Redesigning a helical minibinder for a DUF444 family protein

The target is a DUF444 family protein from Alphaproteobacteria, and the binder is a 74-residue minibinder that meets it with two helices. Every structure here was modelled, and the labels of better or worse come from predicted interface scores, not from measured affinities.

Target sequence: MDIRFNRFEPQPLPNASAVMFCLMDVSASMGEREKDLAKRFFVLLHLFLKRRYERIDIVFIRHTDEAGEVDENTFFYSKQSGGTVVSTALEEMLRVIRERYPAHEWNIYAAQASDGENISGDSERCASLLHDELMGLCQYYAYVEIIDERETEIFGTTDNGTSLWRAYRTVDGEWPNFQMTRIAKPADIYPVFRKLFGKQPEMQLRK

Starting binder sequence: MKEELDRLKDEFYEVDEKFEERYEEKKAKGDDNFDDDDELMELMQKLFRILEAYTDLFMEYLRRRRRRRDDDDD

The site poses a mixed chemical problem. Its center is greasy and aromatic, with the target's V43, L44, L47, F48, F76, Y77, I189 and Y190. Around that lie many positive charges (K39, R40, R51, R194, R206 and K207) and a few negative ones (D36, D71 and E72). A binder must cover the grease, yet also offer suitable partners to the charges. In the starting design, helix 1 set F12 and Y13 against the greasy center, while D16, E17 and E20 faced arginines. Helix 2 added M44, L47, L51, Y54, F58, M59 and L62, with D56 paired to the target's R40. Each design below changed the working design, meaning the best one so far.

1. The first design carried F58→Y/M59→F, two neighbors in helix 2. It was predicted to bind more tightly than the starting design and became the working design. Y58 kept the old contacts with the target's V43 and F76 and added a hydrogen bond to E72. M59 had touched only K39, with its backbone bonded to Y77; F59 lay against K39, R40, V43 and F76. The broader aromatic contact probably helped, though the two mutations were not separated.

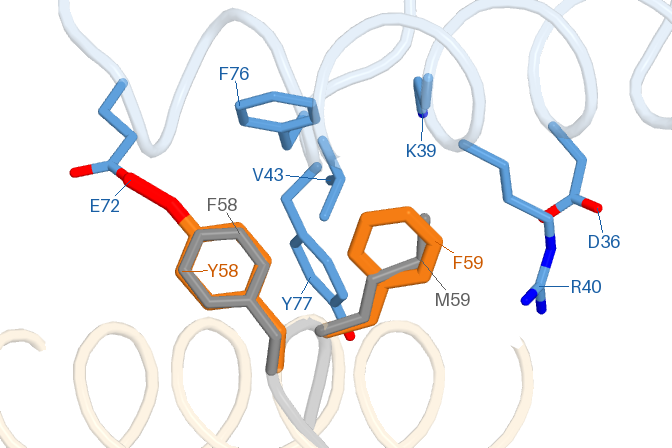
F58→Y and M59→F near the target's V43, E72 and F76, with the old side chains in gray, the new ones in orange and the target's residues in blue. Each close-up shows one of several predicted models, with close polar atoms joined by dashes; some don't hold up in repeat predictions, and the text doesn't count them.

2. Next came T55→D/R63→M, also in helix 2. This design was predicted to destabilize the complex severely, so the working design stayed as it was. T55 had rested on the target's R40 and V43, while R63 had made only slight contact with Y77. The model gave neither new side chain a trustworthy position. An acid near R40 might look reasonable on charge alone, so the contacts leave the size of the drop unexplained.

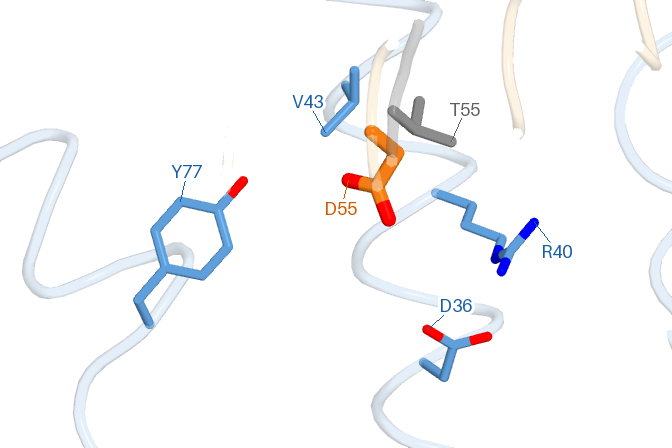
T55→D beside the target's R40 and V43.

3. Y13→I/L62→H changed one residue in each helix. The modelled interface deteriorated sharply, and neither mutation was kept. Y13 had lain on the target's L47 and R51 and formed hydrogen bonds with the backbone of L47 and with R51. L62 had covered F76, its backbone bonded to N73. Neither replacement was placed reliably. One plausible reason is that isoleucine lacks the ring and hydroxyl of tyrosine, but L62→H may have contributed just as much.

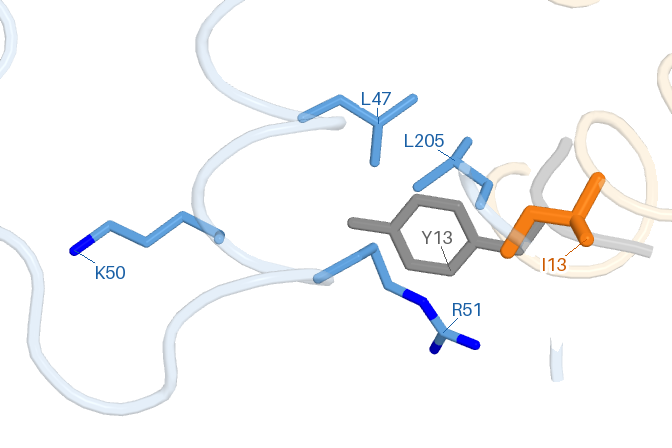
Y13→I beside the target's L47 and R51.

4. With F59→E/R63→M, the modelled interaction became far weaker, and the working design kept F59 and R63. E59 gained a salt bridge with the target's K39 but sat close to D36, which has the same charge, and it gave up the ring's contacts with R40, V43 and F76. M63 did rest on Y77, while neighboring Y58 lost its hold on V43. One new salt bridge probably did not repay the lost aromatic surface.

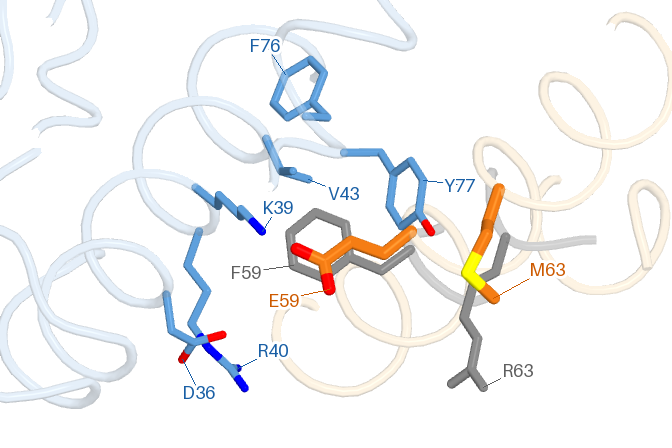
F59→E and R63→M near the target's D36, K39, F76 and Y77.

5. T55→D/D56→T altered adjacent positions in helix 2. Binding was predicted to diminish greatly, and the working design was again retained. T55 had touched the target's R40 and V43, and D56 had held R40 in a salt bridge. Neither new side chain had a dependable position. Threonine has no charge to offer R40, which may be part of the cause, but the model doesn't show what D55 did.

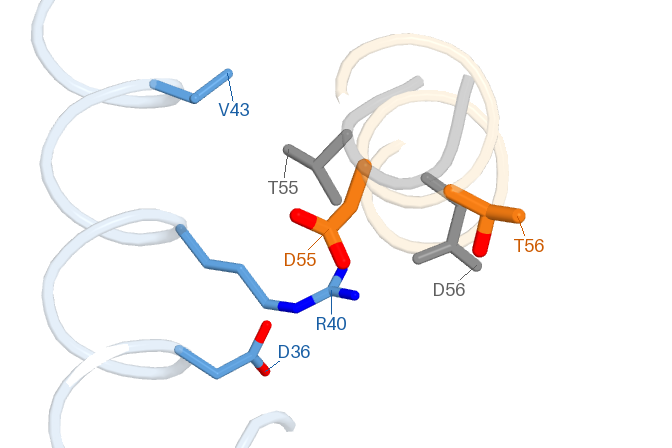
T55→D and D56→T, laid onto the earlier design's pose, near the target's R40 and V43.

6. Y13→F/D16→H, one turn apart in helix 1, was predicted to stabilize the complex, and both mutations were carried forward. F13 lost the tyrosine's hydrogen bonds but kept the target's L47 and R51 and added F48. H16 gave up salt bridges with R51 and R194, kept its hydrogen bond to Y190, and lay against F48 and Y190. Nearby, F12 also reached F48, and Y23 reached R194. More ring surface on this aromatic patch may have outweighed the lost charge pairs; the pair was tested only together.

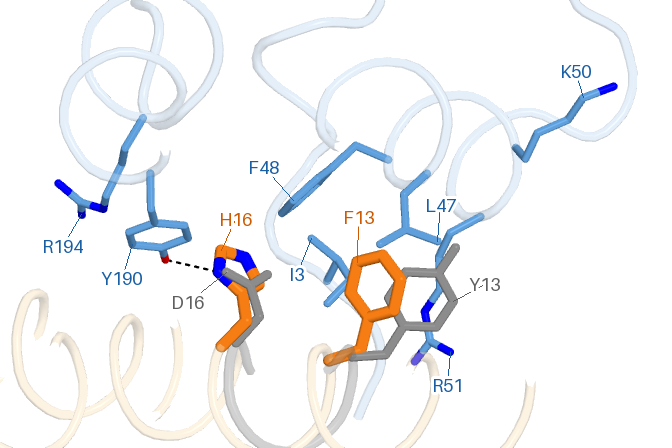
Y13→F and D16→H near the target's L47, F48, R51 and Y190.

7. The next design combined E17→F/F34→I/F48→H/T55→S. The modelled interface improved, and all four mutations joined the working design. E17 had only grazed the target's R51, whereas F17 covered R51, L205, R206 and K207. H48 kept the contacts with P186 and A187, S55 kept R40 but not V43, and I34, in a loop, brushed R194. F13 also reached L205, and L51 reached I189. The large new contact at F17 is a likely contributor, but four simultaneous changes leave the credit shared.

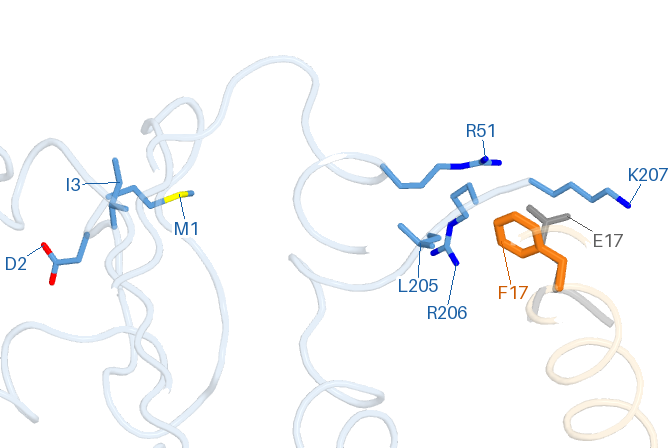
E17→F near the target's R51, L205, R206 and K207.

8. F12→N/R66→A left predicted binding about level, and the working design was not replaced. F12 had covered the target's L44, F48 and Y190; N12 made only light contact with the last two. R66 had lain on Y77, and A66 had no lasting contact. L62 also lost N73. Swapping a ring for a small polar group on a greasy surface would usually be expected to cost something, so the contacts don't explain why the prediction held steady.

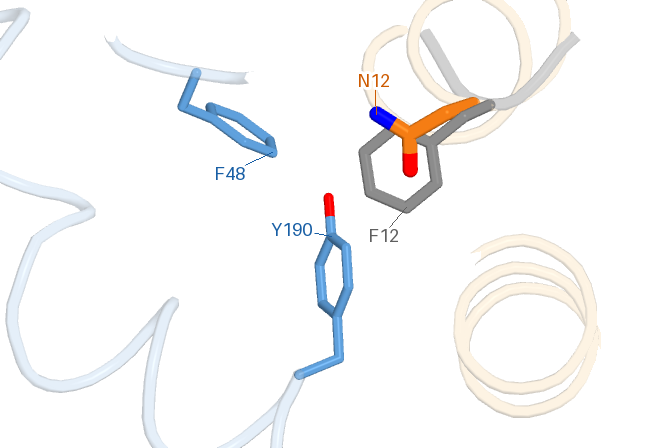
F12→N near the target's F48 and Y190, with the old binder laid onto the new pose.

9. M44→G/R69→D, at the two ends of helix 2's contact surface, also gave no clear change in predicted binding, and the working design stood. M44 had rested on the target's Y190 and P191, and R69 had formed a salt bridge with D71. Both contacts vanished. The backbone of E52 gained a hydrogen bond to R40. The lost contacts may have contributed little in the model, perhaps because they lay at the edge.

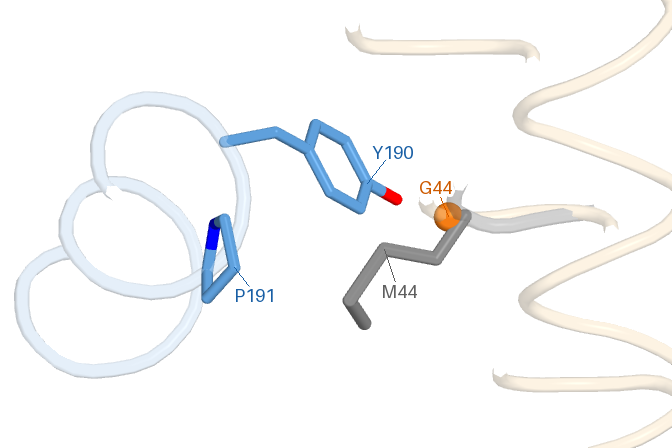
M44→G near the target's Y190 and P191.

10. L47→A/L51→M/F59→W/L62→Y changed four helix 2 residues. This design was predicted to bind more weakly, so none was adopted. A47 still touched the target's Y190. M51 kept L44 but exchanged I189 for L47, W59 lost R40, and Y62 left N73 and F76 for E72. H48 gained a hydrogen bond to the backbone of P186, and E52's backbone gained one to R40. A poorer fit over the greasy surface may explain the drop, but no single mutation can be blamed.

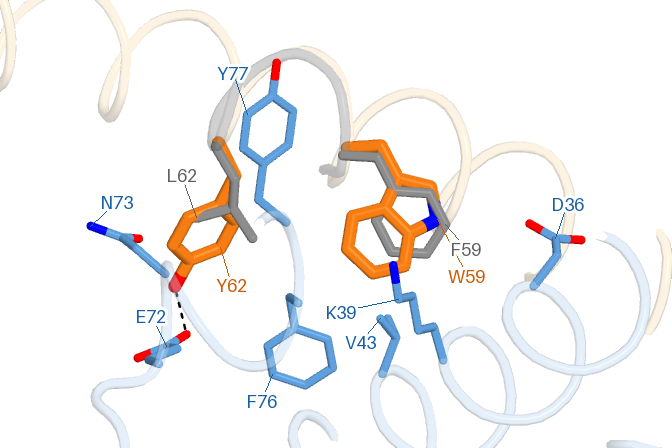
F59→W and L62→Y near the target's K39, V43, E72 and F76.

11. For L51→F/R65→K, predicted binding was essentially unchanged, and the earlier residues were kept. L51 had lain on the target's L44 and I189. F51 kept L44, lost I189, and spread over R40, V43 and L47. R65 had barely met N73, and K65 had no stable contact. S55 gained a hydrogen bond to R40, while L62 lost N73. The larger ring seems to have exchanged one set of contacts for another without net gain.

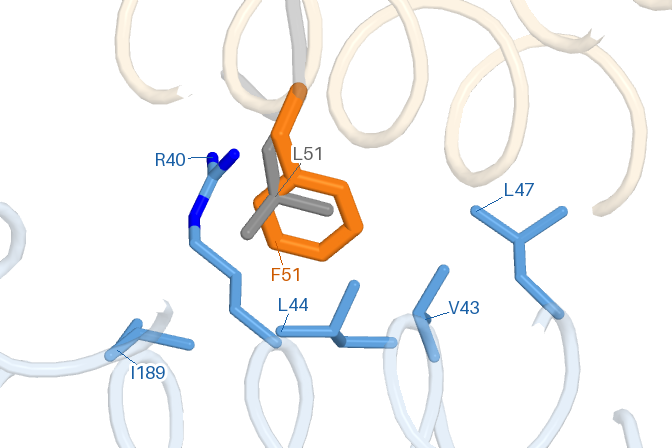
L51→F near the target's R40, V43, L44, L47 and I189.

12. E20→Q/L47→K, one mutation in each helix, was predicted to weaken binding severely. The working design was unaffected. E20 had held the target's R194 in a salt bridge, and Q20 made no steady contact. K47 stayed on Y190 and added a hydrogen bond to it. F17 lost R206 and K207, and Y23 lost R194. Glutamine lacks the negative charge that suits an arginine, a likely part of the cause, though K47 also placed a positive charge in a region rich in them.

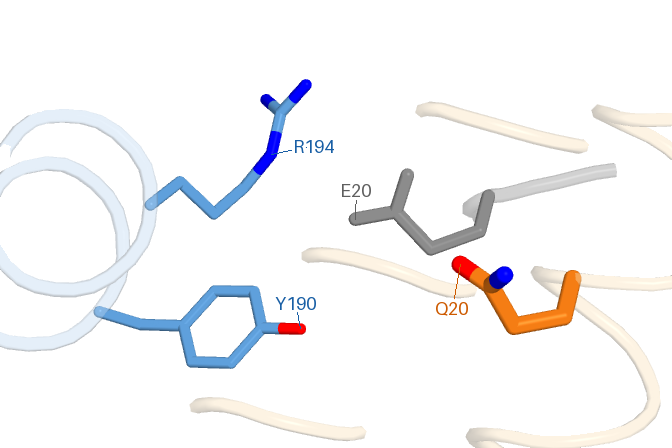
E20→Q near the target's R194 and Y190.

13. K9→R/F13→N/F19→L/E52→L caused a large predicted loss of binding, and all four were dropped. R9 stayed on the target's L47. N13 kept R51, adding a hydrogen bond, but lost L47, F48 and L205. L19 moved from R194 to Y190, and L52 rested on R40, with its backbone bonded there too. F17 lost R51 and R206. Replacing a ring with a small polar side chain at 13 probably hurt, but the other three mutations cloud the verdict.

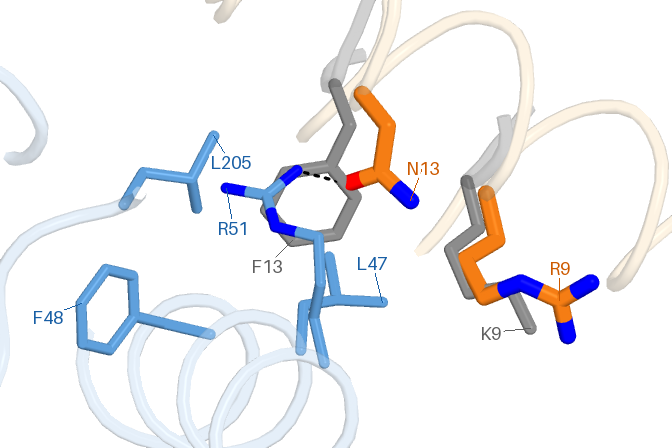
K9→R and F13→N near the target's L47, F48, R51 and L205.

14. F17→E/E52→M showed no meaningful shift in predicted binding, and the working design kept F17 and E52. E17 lost every steady contact the ring had made with the target's R51, L205, R206 and K207. M52 settled on R40 and P186, and its backbone bonded to R40. S55 turned from packing on R40 to bonding with it, and also touched V43. The gains around 52 may have offset the loss at 17, but this design cannot separate them.

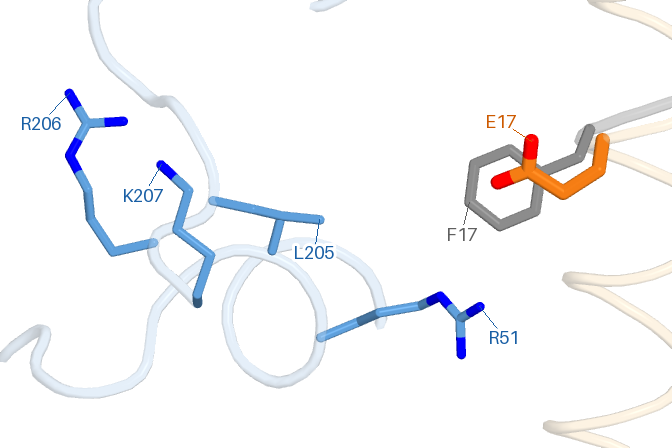
F17→E near the target's R51, L205, R206 and K207.

15. R66→A/R69→D, near the end of helix 2, was predicted to bind about as tightly as the working design, which remained in place. A66 still touched the target's Y77. D69 gave up the salt bridge with D71 and only skimmed N73, and L62 lost N73. Aspartate faces a target residue of like charge here, yet no penalty appeared; this part of the interface may carry little weight in the model.

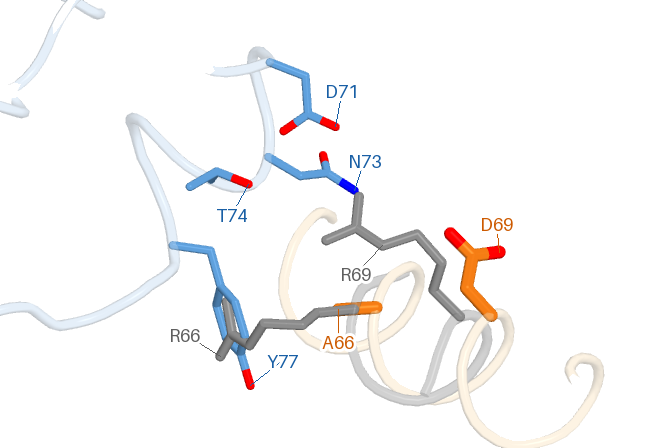
R66→A and R69→D near the target's D71, N73 and Y77.

16. E3→K/E52→M left the modelled interface neither better nor worse, and it was not adopted. Residue 3, in helix 1, had no steady contact before or after. M52 again lay on the target's R40 and P186, with its backbone bonded to R40. S55 bonded to R40 and touched V43, and R66 bonded to N73. These extra contacts brought no predicted gain, for a reason the contacts don't reveal.

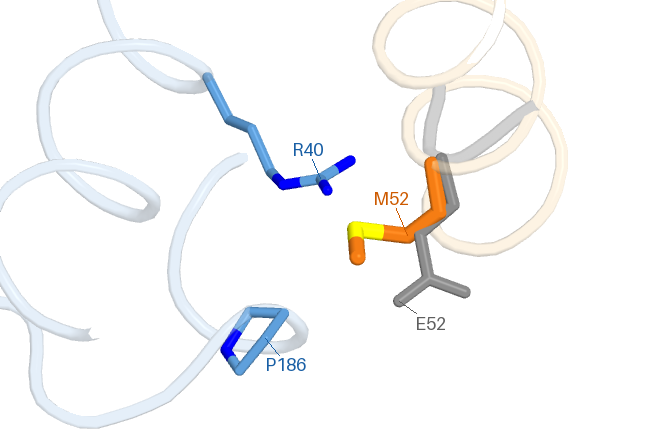
E52→M near the target's R40 and P186.

17. E20→L/L51→A was predicted to destabilize the complex, and the working design was kept. L20 lost the salt bridge with the target's R194 and touched G198 instead. A51 only grazed L44 and lost I189. F13 lost L205, and F17 lost R206 and K207, while H16 still met Y190. Losing both a charge pair and greasy bulk probably explains the decline, in unknown proportion.

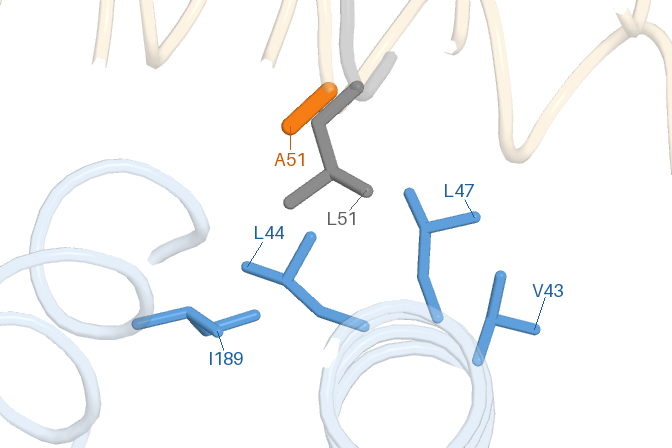
L51→A near the target's V43, L44, L47 and I189.

18. With I34→A/L51→I/Y54→M/L62→F, the modelled interaction became much weaker, so the working design stayed unchanged. F62 kept the target's N73 and F76 and added E72. I51 kept L44 but traded I189 for Y190, M54 kept L47 but lost V43, and A34 lost its faint touch on R194. In helix 1, F12 and H16 lost F48, and F13 lost L47, though D10 gained a salt bridge with R51. The loosened aromatic contacts may matter most, but the cause isn't isolated.

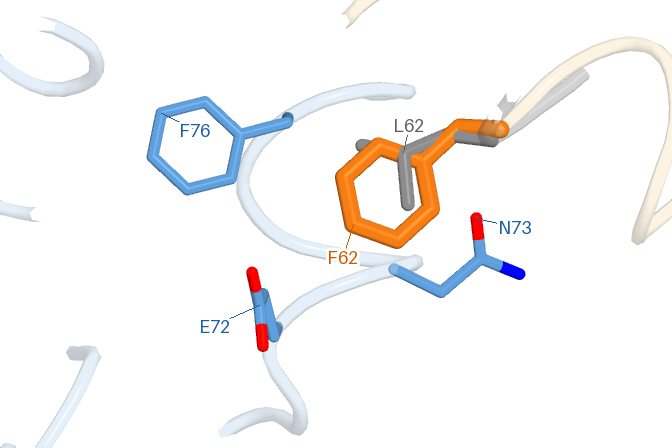
L62→F near the target's E72, N73 and F76.

The best design overall was therefore the one from the seventh paragraph. It was predicted to bind far more tightly than the starting design, and it carried Y13→F/D16→H/E17→F/F34→I/F48→H/T55→S/F58→Y/M59→F.

Final binder sequence: MKEELDRLKDEFFEVHFKFEERYEEKKAKGDDNIDDDDELMELMQKLHRILEAYSDLYFEYLRRRRRRRDDDDD

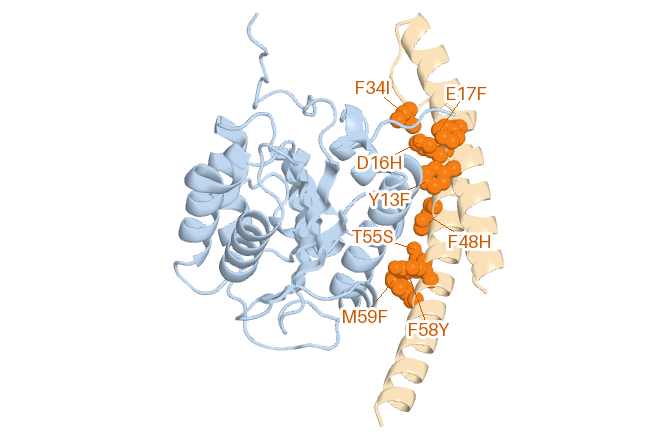
The whole final complex, with the target in pale blue, the binder in pale orange, and the side chains that differ from the start as orange spheres.

What does this target want from a binder? The predictions favor aromatic side chains where the two helices cover its greasy center. Phenylalanine at 13 and 59 appeared in improved designs, while isoleucine or asparagine at 13, and glutamate or tryptophan at 59, appeared only in weakened ones. Tyrosine at 58 can serve both F76 and E72. Histidine at 16 suits the target's F48 and Y190, although its benefit was never separated from that of F13.

Charge matters at selected points. Glutamate at 20, facing the target's R194, looks worth keeping, since both replacements came with losses. Aspartate at 56, facing R40, is also a sensible choice, though it was tested only once. At 55, a small hydroxyl residue is favored over aspartate, which appeared in two severe failures, each with a partner mutation.

Leucine at 51 and 62 is a sound default: phenylalanine at 51 was tolerated, but no replacement at either position accompanied a gain. Phenylalanine at 17 fills a broad surface, yet glutamate there, paired with methionine at 52, cost nothing overall, so its value remains uncertain. Positions 44, 66 and 69 seem forgiving, and so may 12 be. The predictions advise against trading ring surface for a lone charge, removing the acid that faces R194, or changing several central residues at once.